Nanobody edits against a Carboxydocella RNA 2',3'-cyclic phosphodiesterase

Target sequence: MRLFLGLWLPGQWRERLAGLEVPCPGVKWVEKENLHLTLRFLGEVDEKSLPSLQKHLASISLSPFTLQSSGPGAFPDRLAPRVLWWGVRGRTERDSQRLFQLKTEVDEALSRWGMAPEARGWRPHITLARVKEGARVYWPPQQNILLPPWPVTGFALIASTLTAQGPIYRNLCEFSLSGQEEKKG

Starting nanobody: QVQLVESGGGLVQAGGSLRLSCAASGRTISDYEIGWFRQAQGKEREFVATINGYFGSTYYTNSVKGRFTISRDDATNTVYLQMNSLKPEDTAIYYCAAKLITSDEPSTKEKEYNYWGQGTQVTVSS

Modelled complex:
């Protein structure tokens, strides 16, 4: 099974980001149902390994946190983009620390399961579109979009099946964040 | 155009370690996904590991997970493959390859990579 770990978007985030689509030749927009923030790509995983994988991921103990929008982005730049993306960051500095701590905890759990950790430099983002070389695209959007706070209470193990119509994602299981709240300073 | 030069190959005993380097010039590695491929004698070239220069994601083929680590140094425009706990079946010519980033998803197929180094021999003795 082809698997990844990620965060599904809240309904308003999904609707508003999908609404940014402007059909253009050479631009492939991510389907609304497929919008997510990737924590880690796992690749092909044997179904017999799933119980062990789930056990290691379930051991993660981290408090919930809240994300906010950090706005639109493009790679390599806005003049000739190849990837259109939307940035996220913690609503507070503590929330940002918890986001990156979740990534670290995931990588450590996967390391105990037998998968090498990722190098530093992970950039949390939501991929919106992929752009062919030479395609014209109007980005960033002219209108401001308001995205509500995004409470993160868990993460998902997601199966990906590639079809002629693009990838189909299936939620295999979710892992709750249930650590204790820290005392407010 | 990006140019790639591998180094760090050699002869090592099973259980040993090597670090391969892929020095890039002409373009910054932050614009590229840089991968390692290997070809054992008489076999097709196979994917080993990749690192995304912008989004930071890494990915490894199953046979090297937990033993190999891909990393980068932007200051020297170099990608490294740290190979630990080497086995005789890791013996191959190791190639560094690059493609312009078009996604945050790992590219594991050699046909997706447009720029290739010359290769460096790694030989693991039993």
């Amino acid at each position: 099974m082809r698997l990844f770990l990620g965060l599904w978007l809240p309904g308003q985030w999904r609707e508003r980001l999908a609404g940014l689509e402007v059909p253009c030749p050479g631009v492939k927009w991510v389907e609304k149902e497929n919008l997510h923030l990737t924590l880690r790509f796992l690749g092909e995983v044997d179904e017999k390994s799933l119980p062990s994988l789930q056990k290691h991921l379930a051991s993660i103990s981290l408090s919930p946190f809240t994300l906010q929008s950090s706005g639109p982005g493009a790679f390599p730049d806005r003049l000739a983009p190849r990837v259109l993306w939307w940035g996220v960051r913690g609503r507070t500095e503590r929330d940002s620390q918890r986001l990156f701590q979740l990534k670290t905890e995931v990588d450590e759990a996967l390391s105990r399961w037998g998968m090498a950790p990722e190098a530093r430099g992970w950039r949390p983002h939501i991929t919106l579109a992929r752009v062919k070389e030479g395609a014209r695209v109007y980005w960033p959007p002219q209108q401001n979009i308001l995205l509500p706070p995004w409470p993160v209470t868990g993460f998902a193990l997601i199966a990906s099946t590639l079809t002629a119509q693009g990838p189909i994602y299936r939620n295999l299981c979710e892992f709750s964040l249930s650590g204790q709240e820290e005392k407010k300073g | 155009q990006v140019q790639l030069v591998e180094s760090g190959g050699g002869l090592v005993q099973a259980g040993g370690s090597l670090r391969l380097s892929c020095a890039a010039s002409g373009r910054t590695i932050s614009d590229y996904e840089i991968g390692w491929f290997r070809q054992a004698q008489g076999k097709e070239r196979e994917f080993v590991a990749t690192i995304n220069g912008y989004f930071g994601s890494t990915y490894y083929t199953n046979s090297v997970k937990g033993r190999f680590t891909i990393s980068r140094d932007d200051a020297t425009n170099t990608v490294y493959l740290q190979m630990n706990s080497l086995k005789p079946e890791d013996t191959a010519i190791y190639y560094c390859a690059a493609k312009l980033i078009t996604s945050d998803e790992p590219s594991t197929k050699e046909k997706e990579y447009n720029y290739w180094g010359q290769g460096t021999q790694v030989t693991v003795s039993s």

The site comprised target strands bearing aromatic residues (F41, F75, W85), polar H125 and T127 and several arginines, plus a loop spanning G114 to R123. The binder met it mainly through CDR2 and CDR3. Numbering is sequential along each chain, not an antibody scheme, and all edits were to the binder. Structures and binding changes alike were computed, not measured.

1. S103→M and E105→W replaced CDR3 residues that held target R130 by a hydrogen bond and a salt bridge, respectively. Think of the pair as a predicted downgrade to binding. W105 lay against target F4, F41 and Y169, but this probably did not repay the two lost polar links.

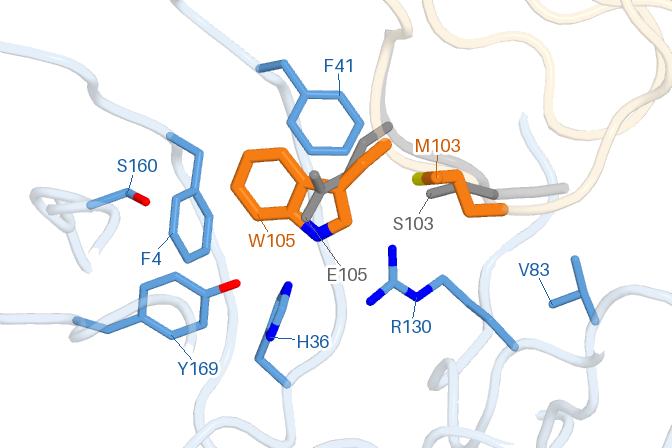
S103→M and E105→W near target F4, F41, R130 and Y169, with old side chains gray, new ones orange and target residues blue. Dashes in these pictures mark polar contacts in a single prediction; the description keeps to bonds found in a majority of the models.

2. Y54→D changed a CDR2 ring resting on target F75 and R123, and D104→L a CDR3 carboxylate bonded to target H125, T127 and R130. If tested, this mutant would be expected to finish far behind the running best. It found no reliable placement. Either a charge beside an aromatic patch or a hydrocarbon among polar partners could have been responsible.

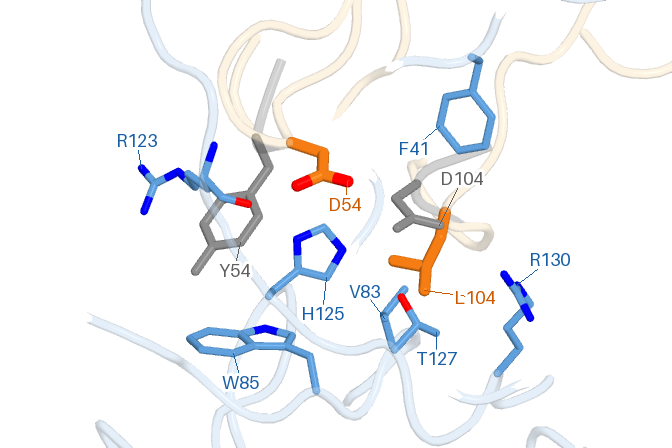
Y54→D and D104→L laid onto the earlier pose, near target W85, R123, H125, T127 and R130.

3. E112→K reversed a CDR3 charge that had no stable target contact. Put simply, it made the modelled binder stick more tightly, and it was carried forward. The lysine had no lasting partner either, so contacts did not explain the gain.

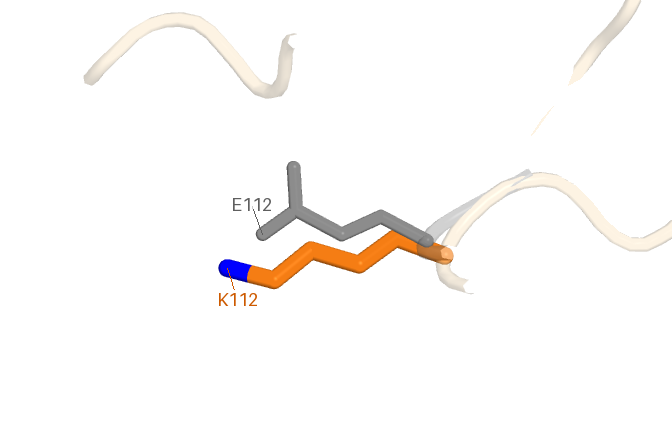
E112→K, with no target residue close enough to draw.

4. Y54→F and Y59→I altered CDR2 tyrosines, the first against target F75, W85 and R123, the second against target G43. Predicted affinity improved, and both edits joined the running best. F54 kept the same contacts, suggesting the hydroxyl was dispensable. I59 met target F41, a plausible hydrophobic match, while binder E105 switched its salt bridge from target R130 to R2. Neither edit could be credited alone.

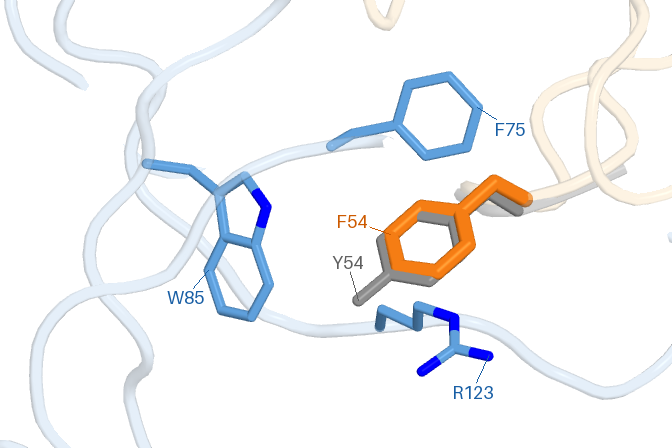
Y54→F beside target F75, W85 and R123.

5. F55→N removed a CDR2 ring nestled against target V83, W85 and H125, while D104→M removed the carboxylate bonded to target H125, T127 and R130. Built from the running best, this mutant was the weaker binder in the model. N55 only grazed the target, and M104 touched target F75, V83 and H125 without polar bonds. Both losses probably mattered.

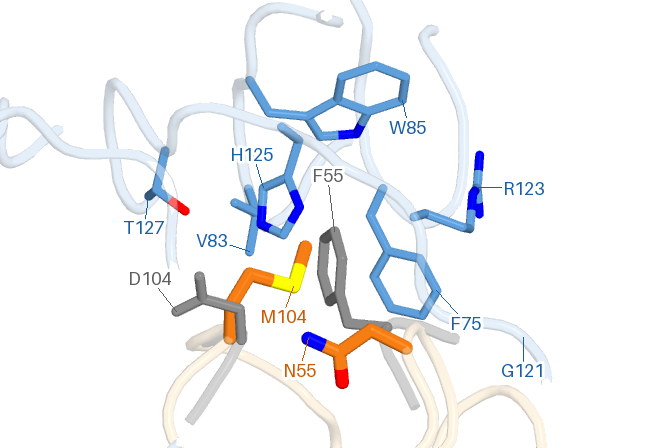
F55→N and D104→M among target F75, V83, W85, H125 and T127.

6. S57→G deleted a small CDR2 side chain that touched target F41. The edit was computed to be about neutral and was not kept. Glycine merely brushed target E118, so the serine's contact seemed to contribute little.

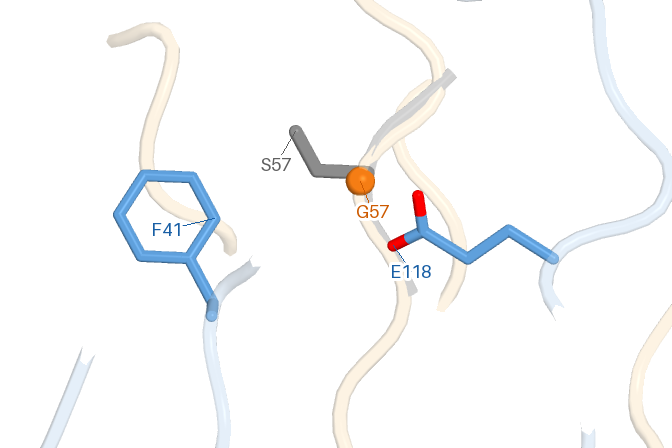
S57→G near target F41 and E118.

7. T58→R changed a CDR2 residue whose backbone bonded to target E118, and T102→Y a CDR3 residue skimming target R82, V83 and R130. In a test, the mutant would be expected to come out roughly level with the running best, which stayed unchanged. R58 added a hydrogen bond to the backbone of target P117, and Y102 reached target R82 and V131 through E133. Burying polar groups at these margins may have cost as much as it returned.

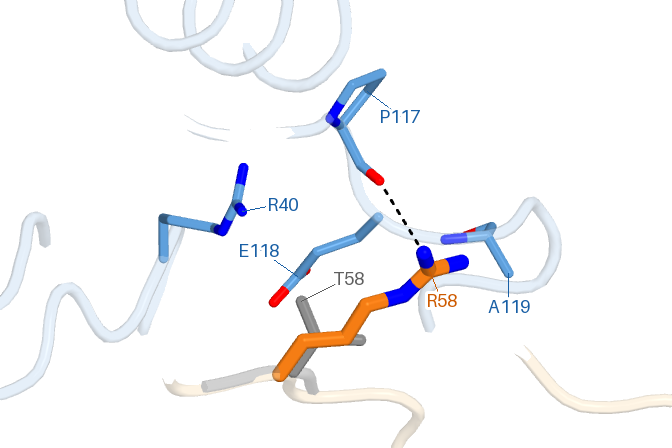
T58→R near target R40, P117, E118 and A119.

8. I101→F enlarged a CDR3 side chain lying against target F75. In short, the binder was predicted to hold on far less tightly. The new ring touched target F75 and V83, while binder F55 lost V83 and binder D104 lost target F41. The extra bulk probably crowded these neighbours.

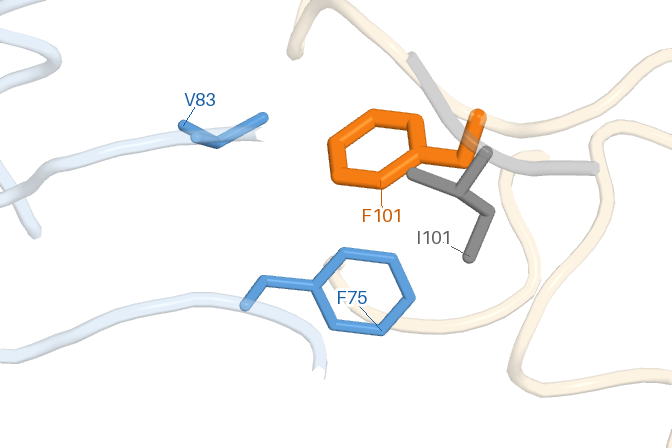
I101→F beside target F75 and V83.

9. D31→Y changed a CDR1 residue that just reached target F75, and I101→A shortened the isoleucine against that same ring. Computed affinity rose, and both edits were carried forward. Y31 rested on target P76 and A101 still touched F75. Binder L100 now met F75 too, and binder F55 gained a backbone hydrogen bond with target R123. A smaller residue at 101 may have let the loops settle closer, though the edits came together.

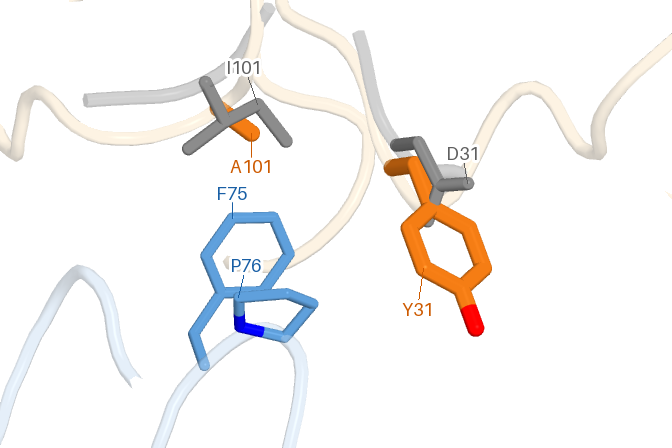
D31→Y and I101→A beside target F75 and P76.

10. Y31→D undid the tyrosine on target P76, and T102→N replaced a threonine that touched target R82 and V83 and bonded through its backbone to target R130. Toward the target, the mutant was modelled as neither clearly stronger nor weaker, and it was set aside. Both new residues made only glancing contact, while binder S103 regained a hydrogen bond to R130. This hinted that A101 mattered more than Y31 in the previous mutant, without isolating it.

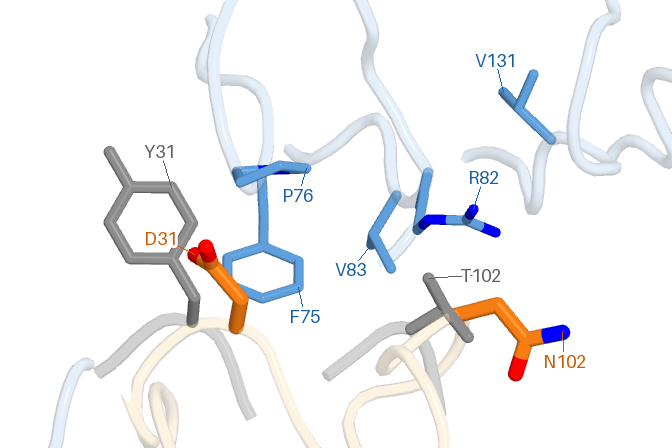
Y31→D and T102→N near target F75, P76, R82 and V83.

11. F55→P replaced the ring against target V83, W85, R123 and H125, and I59→L reshaped the side chain on target F41. The pair amounted to a large predicted downgrade. The pose shifted: P55 retained only H125, and L59 moved to target L42 and G43. Proline lacks both the ring and a backbone NH, which may explain the loosened hold on R123, though L59 could have contributed.

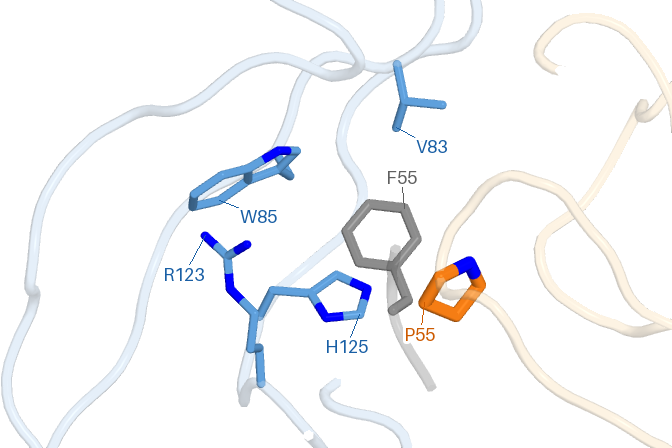
F55→P near target V83, W85, R123 and H125.

12. L100→F enlarged a CDR3 residue touching target F75 and R82, and D104→E lengthened the carboxylate bonded to target H125, T127 and R130. If tested, this mutant should trail the running best by a wide margin, according to the prediction. F100 lost F75. E104 bonded to target T38, H125 and T127 but lost the R130 salt bridge, and binder F54 and F55 lost their backbone bonds to target R123. The right charge was apparently not enough, although either edit could have spoiled the fit.

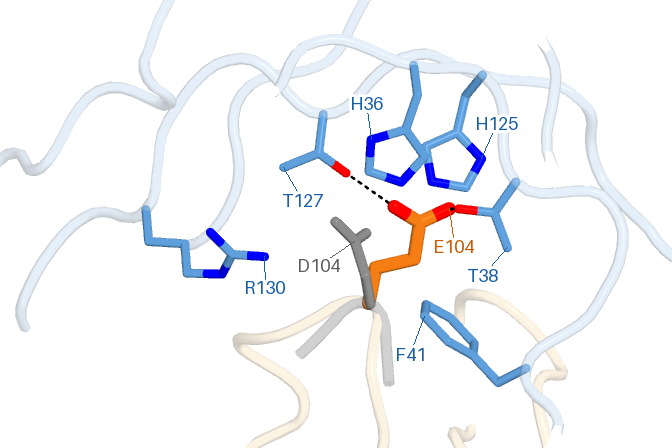
D104→E among target T38, F41, H125, T127 and R130.

13. D104→G stripped away that same carboxylate, with its links to target H125, T127 and R130. Simply put, the predicted grip became far weaker. The model could not place the binder with any certainty. As a lone edit, this was the clearest sign that the aspartate anchored CDR3.

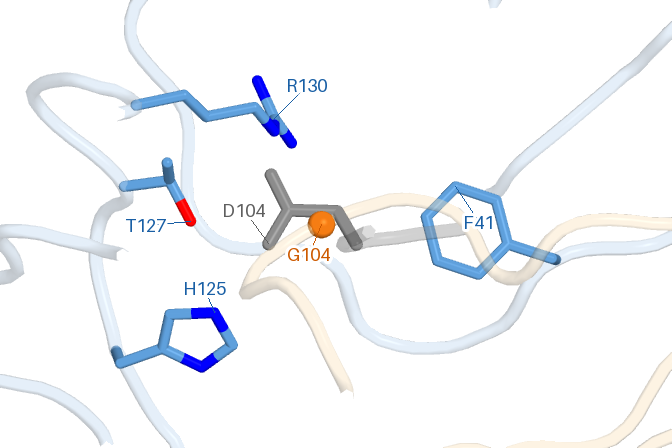
D104→G laid onto the earlier pose, near target F41, H125, T127 and R130.

14. F55→D put a charge in place of the ring contacting target V83, W85, R123 and H125. Predicted affinity fell sharply. D55 made only faint contact with target G121 through R123 and H125. As with asparagine and proline, V83 and W85 were lost, suggesting that this pocket needed a large nonpolar side chain.

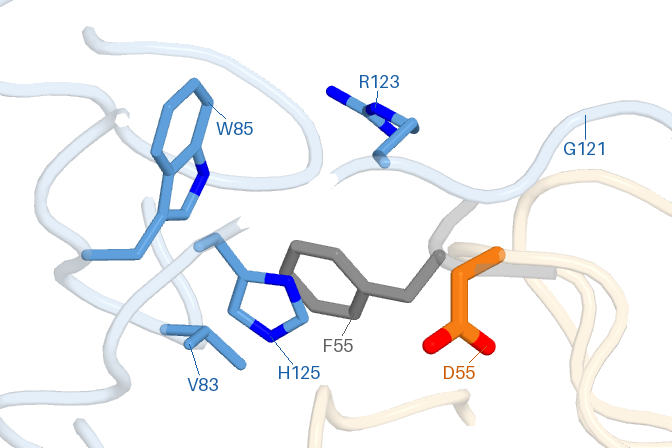
F55→D near target V83, W85, G121, R123 and H125.

15. I59→E and E105→L changed two residues touching target F41, the latter also salt-bridged to target R2. Derived from the running best, this mutant was computed to be much the weaker binder. No dependable pose emerged. A charge against F41, the missing salt bridge or both were likely causes.

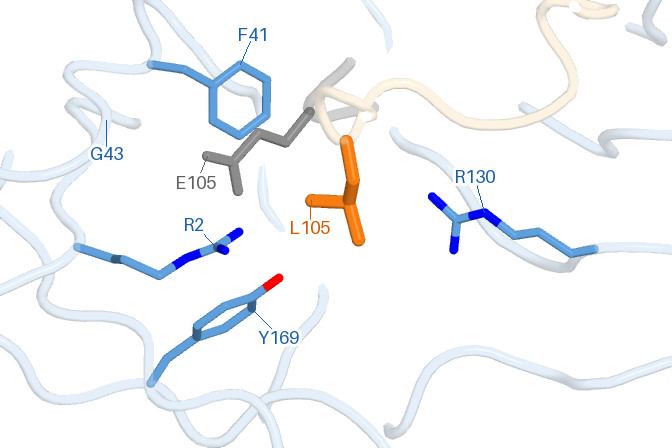
E105→L laid onto the earlier pose, near target R2, F41 and R130.

The best design overall was mutant 9, carrying D31→Y, Y54→F, Y59→I, I101→A and E112→K. It had a confidently modelled interface and was predicted to bind far better than the start.

Final sequence: QVQLVESGGGLVQAGGSLRLSCAASGRTISYYEIGWFRQAQGKEREFVATINGFFGSTIYTNSVKGRFTISRDDATNTVYLQMNSLKPEDTAIYYCAAKLATSDEPSTKEKKYNYWGQGTQVTVSS

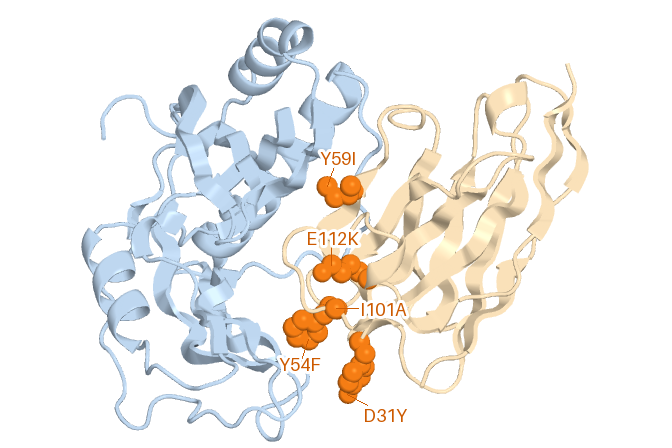
The final complex, with the target pale blue, the binder pale orange and side chains that differ from the start as orange spheres.

For this target, the predictions favored two anchors: an aspartate at binder position 104 for target H125, T127 and R130, and a phenylalanine at binder 55 for target V83 and W85. Around them, the best combination had an aromatic ring at binder 54 and a small residue at 101, both against target F75, an isoleucine at 59 against target F41, and a glutamate at 105 near the target's arginines. Lysine at binder 112 was favored for reasons the contacts left open, while positions 31, 57, 58 and 102 appeared tolerant. The predictions argued against replacing either anchor or adding bulk at 101. Less certainly, since these came in pairs, they also disfavored acids at 54 or 59 and hydrophobic residues at 105.